Interviewer: This site on 8-oxo-dGTP diphosphatase from Hyphomicrobiales mixes greasy side chains with charged groups and exposed loop backbone. An antibody Fv has to cover the former without leaving the latter short of water or a polar partner.

The target sequence is: MCIKSPLLLVVACALLDQNNRVLLTERPEGKSLAGLWEFPGGKVEQGETPEISLIRELEEELGVYVQVNNLHPLTFASHSYATFHLLMPLYLCDHYEGVAQGREGQNLEWVFINDLDKYSMPDADKPLVQVLKNHLL

The starting Fv is: VH: QVQLVQSGAEVKKPGASVKVSCKGSGYTSTNYDIHWVRQAPGQRLEWIGEIYTGNRKTKYNQKFKGRVTLTVDISASTAYMELSSLRSEDTAVYYCARGEDYVDVAIWGQGTLVTVSS VL: DVVMTQSPLSLPVTPGEPASISCRSSQSLDDSKDDFSLNWYLQKPGQSPQLLIYGVSNRASGVPDRFSGSGSGTDFTLKISRVEAEDVGVYYCMQSLKGPVTFGQGTKVEIK

This is the structural model for those sequences.
Amino acid sequence: MCIKSPLLLVVACALLDQNNRVLLTERPEGKSLAGLWEFPGGKVEQGETPEISLIRELEEELGVYVQVNNLHPLTFASHSYATFHLLMPLYLCDHYEGVAQGREGQNLEWVFINDLDKYSMPDADKPLVQVLKNHLL
Amino acid sequence: QVQLVQSGAEVKKPGASVKVSCKGSGYTSTNYDIHWVRQAPGQRLEWIGEIYTGNRKTKYNQKFKGRVTLTVDISASTAYMELSSLRSEDTAVYYCARGEDYVDVAIWGQGTLVTVSS
Amino acid sequence: DVVMTQSPLSLPVTPGEPASISCRSSQSLDDSKDDFSLNWYLQKPGQSPQLLIYGVSNRASGVPDRFSGSGSGTDFTLKISRVEAEDVGVYYCMQSLKGPVTFGQGTKVEIK
Repeated sequence: MCIKSPLLLVVACALLDQNNRVLLTERPEGKSLAGLWEFPGGKVEQGETPEISLIRELEEELGVYVQVNNLHPLTFASHSYATFHLLMPLYLCDHYEGVAQGREGQNLEWVFINDLDKYSMPDADKPLVQVLKNHLL
Repeated sequence: QVQLVQSGAEVKKPGASVKVSCKGSGYTSTNYDIHWVRQAPGQRLEWIGEIYTGNRKTKYNQKFKGRVTLTVDISASTAYMELSSLRSEDTAVYYCARGEDYVDVAIWGQGTLVTVSS
Repeated sequence: DVVMTQSPLSLPVTPGEPASISCRSSQSLDDSKDDFSLNWYLQKPGQSPQLLIYGVSNRASGVPDRFSGSGSGTDFTLKISRVEAEDVGVYYCMQSLKGPVTFGQGTKVEIK
């Protein structure tokens, strides 16, 4: 079968605090895959760059304010679902303003890098954990 | 491939109950949403409710509240919909459907015809 | 409940011609700008529904590029640029932003 999966571009951020923890958010009830933990981010909207999309999502979801030059590309997830293919760039960010709050009803956890394996995550997010560990540990 | 296979057609009398099963395969996550939707002859699709397997929380369309129970057996990868106090207007094809990341209702079962007649 | 209203309800077409189906919601679906809240499905004769379009404009895997979706607010459109015989069936829009999940009445597309 010569059928191509359409690509969905979603950006994500590993927000780091001063204690080498990364922020995970728990998907709230009513969202797909509710209860799984993920890196904050969202879909790239038409007309946005990935960086601008991520800055917008961090403010909307968390009340955290980031400038483009504080987003450092690290890796990406590339994952096939039955109805589309996900491409999800992951950026590192350790310089931002504001205190993260779950502004969309999501729970937040600041997680030590070594403890990331203890959290249930979407299949697409799981490979990001190993890259993050290799980079930061 | 992700597939949802439903139990076979049922014929019931008014006042009885029916329990439709929906067995999934082709996915590794145990945390997912299963939606139930029905279609009476000549009618639009009608959402019955959903269950999230991660914590077994349910949401029901108020039209069916009190008559519908959604459950899951995680070890069997099977979701169930039980509808009680059946009426003739409950005659419909009942579908289960699974969400994927970013798509709430993505993959549909083949449907189960439930006929309610005296 | 958000009422989804499709137009037309019946759409006879000649193969090779374009088709357009409208879906109007009783409340705005713009509350979450990156939400995947409006989908289109095709139910071919004798089959279960299948996903065509998710999140207003994203084609699902295996859906030909003659299908496109657009819209915002309360007005959404599914277009088929060139109808083929395999496209017959009933098309439904669906919103999942505001509970309960609701579907349009369906638009029956058939070859005339």

How should we read the comparisons?

Designer: All structures and binding effects here are computed predictions, not experimental measurements. Numbering is sequential along each chain rather than following an antibody scheme. Antibody residues are marked heavy or light, and the others belong to the target.

Interviewer: The first trial is light S61Q, in CDR-L2. What happens?

Designer: It is predicted to be neutral, so the starting design stays. Both residues hydrogen-bond to target Ser5 and pair backbones with Thr83. Glutamine adds packing against Ser5 but gives up another hydrogen bond to the Thr83 backbone, apparently an even trade.

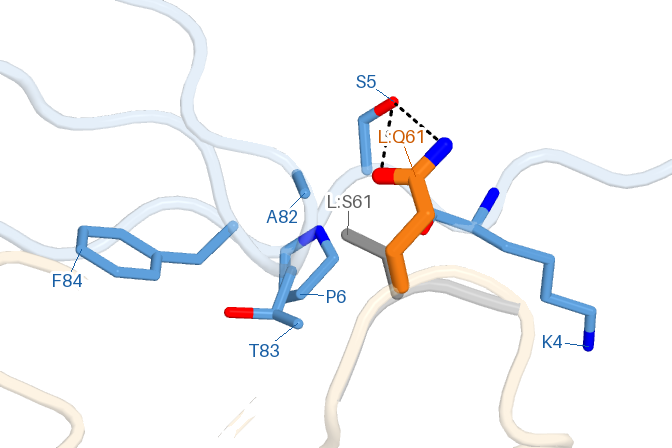
Light S61Q near target Ser5 and Thr83, with the old side chain gray, the new one orange and target residues blue. Each close-up shows one of several predicted models, with close polar atoms joined by dashes; the description keeps to bonds found in a majority of the models.

Interviewer: What about heavy A106H, in CDR-H3?

Designer: That variant is predicted to bind far worse and is dropped. Alanine only grazes target Thr83, and with histidine the complex cannot be placed reliably. The ring may be too large for the space, but there are no dependable contacts to confirm that.

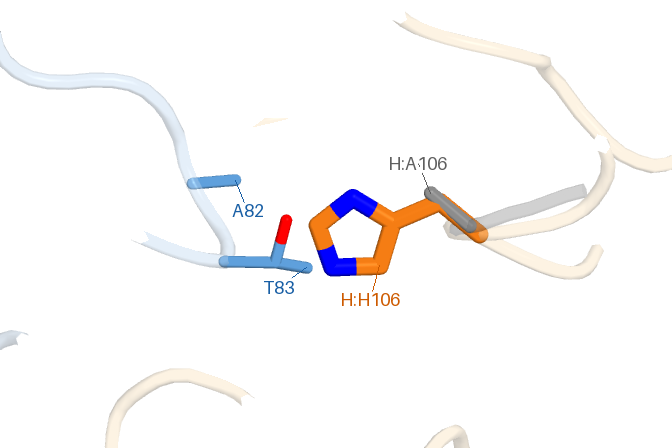
Heavy A106H laid onto the earlier design's pose, beside target Ala82 and Thr83.

Interviewer: And heavy D101P, in the same loop?

Designer: It is predicted to strengthen binding, giving the best design so far. Aspartate makes a salt bridge with target Arg27 and a hydrogen bond to Tyr81. Proline loses both but keeps the packing against Leu33 and Tyr81, while heavy Tyr102 loses contact with Leu86. The contacts don't explain the gain. Perhaps proline stiffens the loop in a useful shape, or avoids the cost of partly burying a charge.

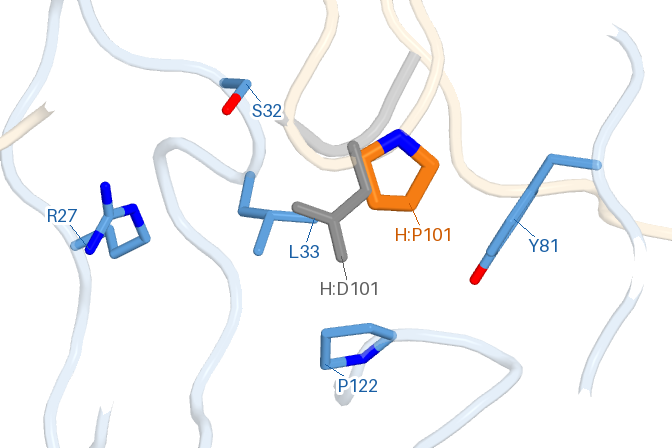
Heavy D101P with target Arg27, Leu33 and Tyr81.

Interviewer: With that proline in place, how does heavy S29D fare in CDR-H1?

Designer: Predicted binding is about the same, so it is not kept. Serine hydrogen-bonds to target Asp123. Aspartate rests against that residue instead, bringing two negative charges close, yet no net penalty appears.

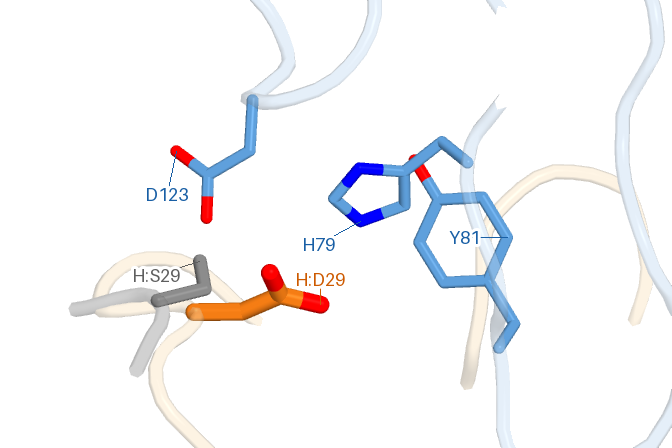
Heavy S29D with target His79, Tyr81 and Asp123.

Interviewer: What comes of the pair heavy G54F/light F36N?

Designer: Together they are predicted to stabilize the complex, and both are carried forward. In CDR-H2, heavy Gly54 has no lasting contact, whereas phenylalanine lies against target Gly35 and Leu36. In CDR-L1, light Phe36 touches Lys43, and asparagine lets go. Heavy Glu100 gains a backbone hydrogen bond to Ser32, while heavy Tyr52, heavy Lys57 and heavy Tyr102 lose packing with Leu36, Glu29 and Phe84, respectively. The new nonpolar cover plausibly helps, but neither mutation can be credited alone.

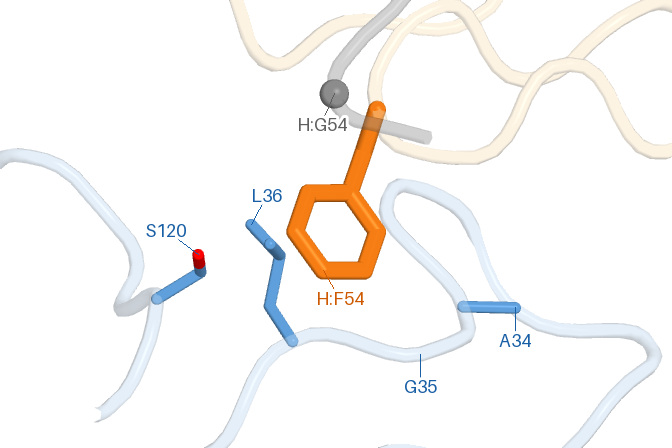
Heavy G54F with target Ala34, Gly35 and Leu36.

Interviewer: Back in CDR-H3, what does heavy E100W do?

Designer: It is predicted to be strongly deleterious and is discarded. Glutamate fits against target Tyr81 and Ala82 and makes hydrogen bonds with Ser32, Ala82 and Thr83. The tryptophan variant has no trustworthy bound arrangement, so crowding by its large ring is only a guess.

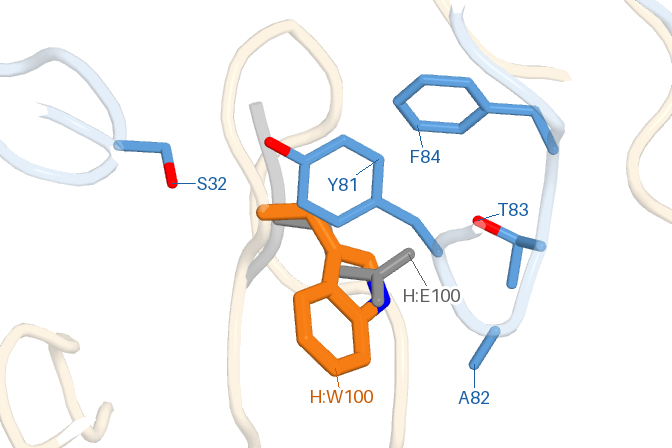
Heavy E100W with target Ser32, Tyr81, Ala82 and Thr83.

Interviewer: And heavy Y102E, two residues along?

Designer: The mutation is predicted to be neutral, and tyrosine stays. The tyrosine contacts target Leu8, Val10 and Lys43. Glutamate still reaches Leu8, touches Phe84 and forms a salt bridge with Lys43. Heavy Pro101 gains a backbone hydrogen bond to Arg27, while heavy Val103 and light Tyr54 come off Phe84. Polar gains seem to offset lost packing.

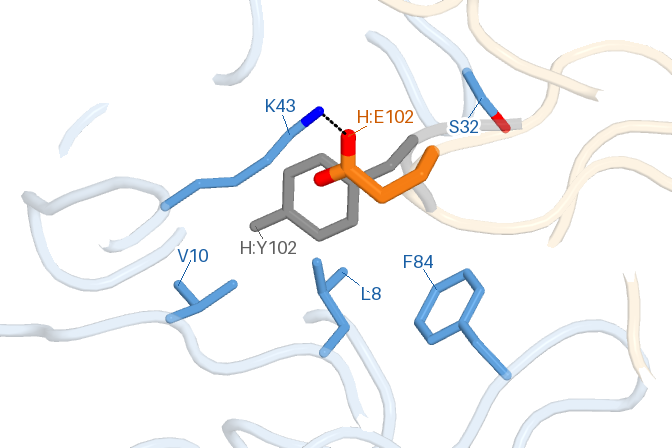
Heavy Y102E with target Leu8, Val10, Lys43 and Phe84.

Interviewer: What about heavy Y102S?

Designer: Serine is predicted to weaken binding relative to the best design so far, so it is set aside. It merely brushes target Arg27 and Lys43, and tyrosine's packing with Leu8 and Val10 is gone. Taken with glutamate, this suggests that the position needs enough length to engage the target, though not necessarily a ring.

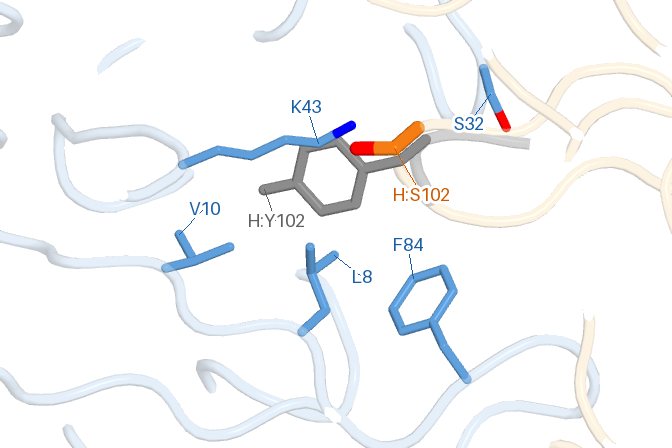
Heavy Y102S with target Leu8, Val10 and Lys43.

Interviewer: How does the neighboring heavy V103I compare?

Designer: It is predicted to bind about equally well, and valine remains. Both touch target Phe84. The extra carbon of isoleucine extends the contact to Thr83, but light Tyr54 loses Phe84, which may cancel any benefit.

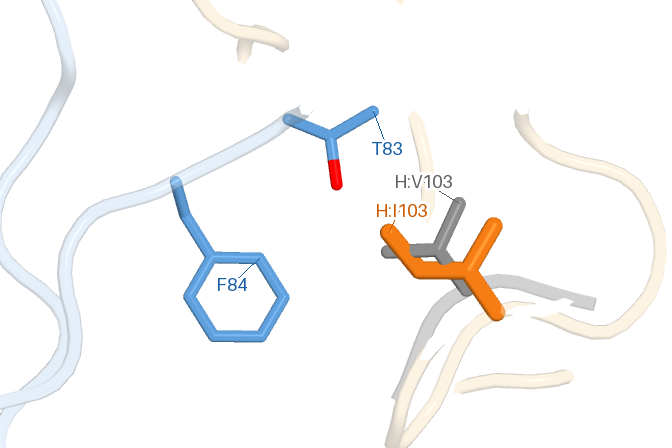
Heavy V103I with target Thr83 and Phe84.

Interviewer: Returning to CDR-H2, what happens with heavy F54L?

Designer: The predicted effect is neutral, so phenylalanine stays. Leucine covers the same target residues, Gly35 and Leu36, although heavy Ser29 loses its hydrogen bond to Asp123. An aliphatic side chain appears to suit this patch as well as an aromatic one.

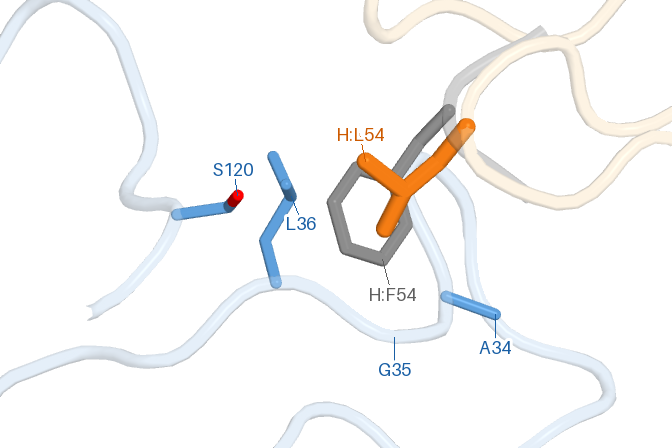
Heavy F54L with target Gly35 and Leu36.

Interviewer: And light R59W, in CDR-L2?

Designer: It is predicted to leave binding essentially unchanged and is not adopted. Arginine and tryptophan both only skim target Pro6 and Thr83, so the position is probably too peripheral for the change in chemistry to matter.

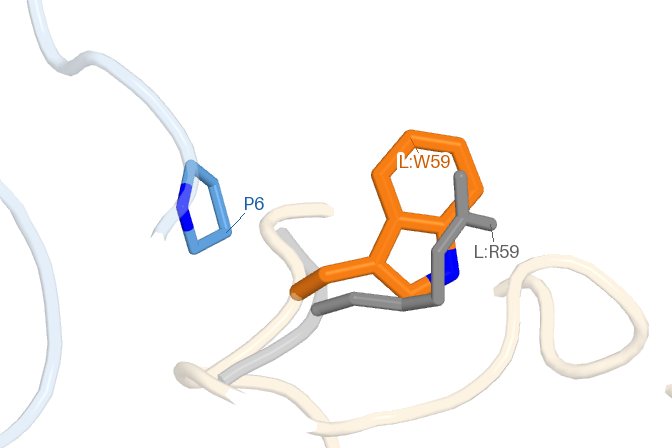
Light R59W beside target Pro6.

Interviewer: What does heavy D33S do in CDR-H1?

Designer: This variant is predicted to bind better and becomes the best design so far. Aspartate hydrogen-bonds to the backbone of target Leu33, which serine hardly reaches. However, heavy Tyr52 and heavy Phe54 now settle against Leu33, and heavy Asn31 bonds to the Met121 backbone. In exchange, heavy Glu100 loses its hydrogen bonds to Thr83, and heavy Asp104 its bond to the Ser32 backbone. A smaller, uncharged residue may let the rings close around the leucine.

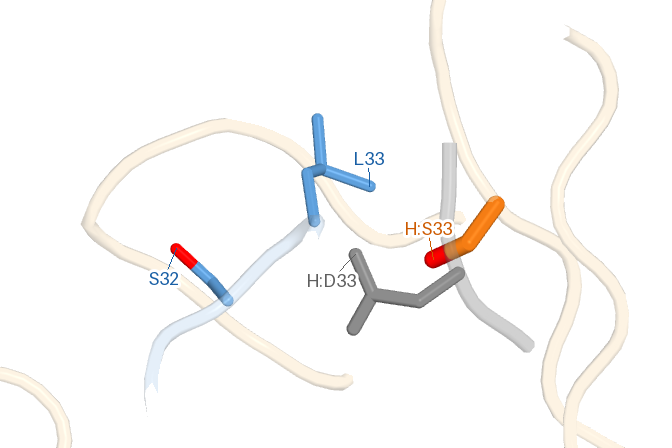
Heavy D33S with target Ser32 and Leu33.

Interviewer: How does heavy S29D fare on this background?

Designer: Here it is predicted to be beneficial, and it is carried forward. Serine touches and hydrogen-bonds to target Asp123. Aspartate stays against that like charge but bonds to His79, while the backbones of heavy Thr30 and heavy Asn31 gain hydrogen bonds to Asp123. These bonds, not gained in the earlier trial, may outweigh the repulsion. The intervening mutations presumably allow them, though which one matters is not isolated.

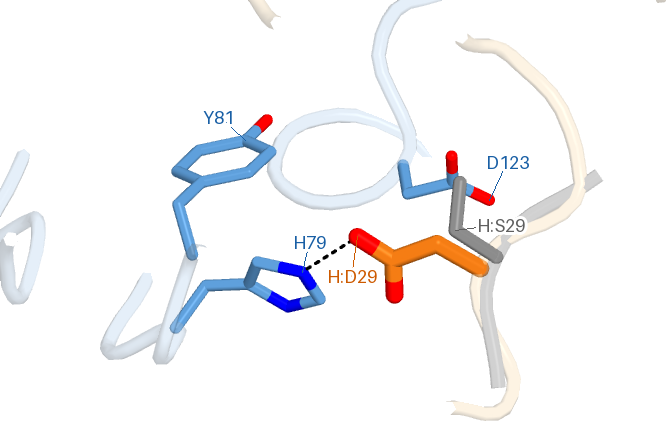
Heavy S29D with target His79, Tyr81 and Asp123.

Interviewer: And heavy E100V, in CDR-H3?

Designer: Valine is predicted to be neutral, so glutamate stays. The hydrogen bonds to target Ser32 and Ala82 disappear, and packing shifts from Tyr81 and Ala82 to Tyr81 and Phe84. Heavy Tyr52 gains contact with Ala34 and light Ser61 bonds to the Ala82 backbone, while heavy Ile107 leaves Ala82. The charge seems dispensable here, which fits bulk being the problem with tryptophan.

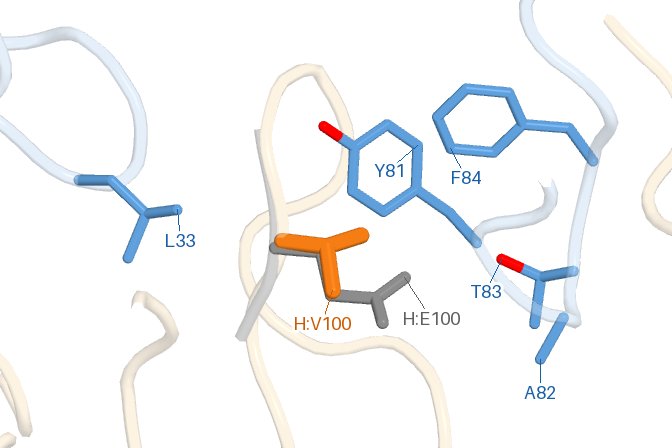
Heavy E100V with target Tyr81, Ala82 and Phe84.

Interviewer: Which design ranks highest overall?

Designer: The one carrying heavy S29D/D33S/G54F/D101P and light F36N. It is predicted to bind far better than the start, with a confidently modelled interface.

Its sequence is: VH: QVQLVQSGAEVKKPGASVKVSCKGSGYTDTNYSIHWVRQAPGQRLEWIGEIYTFNRKTKYNQKFKGRVTLTVDISASTAYMELSSLRSEDTAVYYCARGEPYVDVAIWGQGTLVTVSS VL: DVVMTQSPLSLPVTPGEPASISCRSSQSLDDSKDDNSLNWYLQKPGQSPQLLIYGVSNRASGVPDRFSGSGSGTDFTLKISRVEAEDVGVYYCMQSLKGPVTFGQGTKVEIK

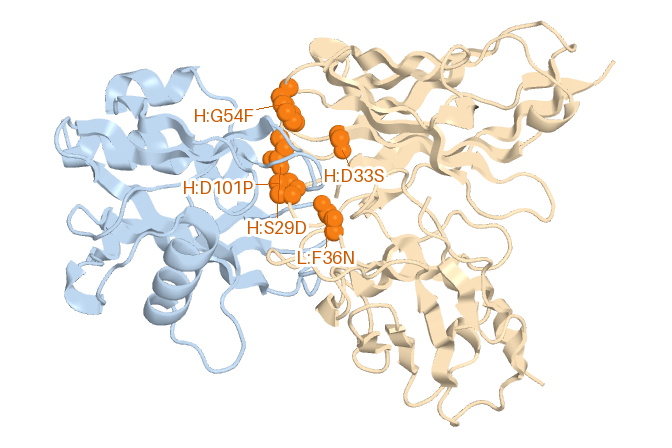
The whole final complex, with the target pale blue, the binder pale orange and side chains that differ from the start as orange spheres.

Interviewer: So what does this target want from a binder?

Designer: The predictions favor an interface centered on the target loop from Tyr81 to Phe84, with CDR-H3 packed along it and light Ser61 bonding to its backbone. Within CDR-H3, they favor proline at heavy 101 against Leu33 and Tyr81, and a side chain at heavy 102 long enough to reach Leu8 and Lys43. Glutamate or valine serves at heavy 100, and valine or isoleucine at heavy 103.

Around target Leu33 to Leu36, the favored designs have a small, uncharged serine at heavy 33 and phenylalanine or leucine at heavy 54, both seen only alongside light Asn36. Aspartate at heavy 29 is favored where it can reach His79 and the neighboring backbone can engage Asp123.

The predictions argue against bulky rings at heavy 100 and heavy 106, and against a short side chain at heavy 102. They also caution against protecting every polar contact, since the preferred residues at heavy 33 and heavy 101 both give such contacts up.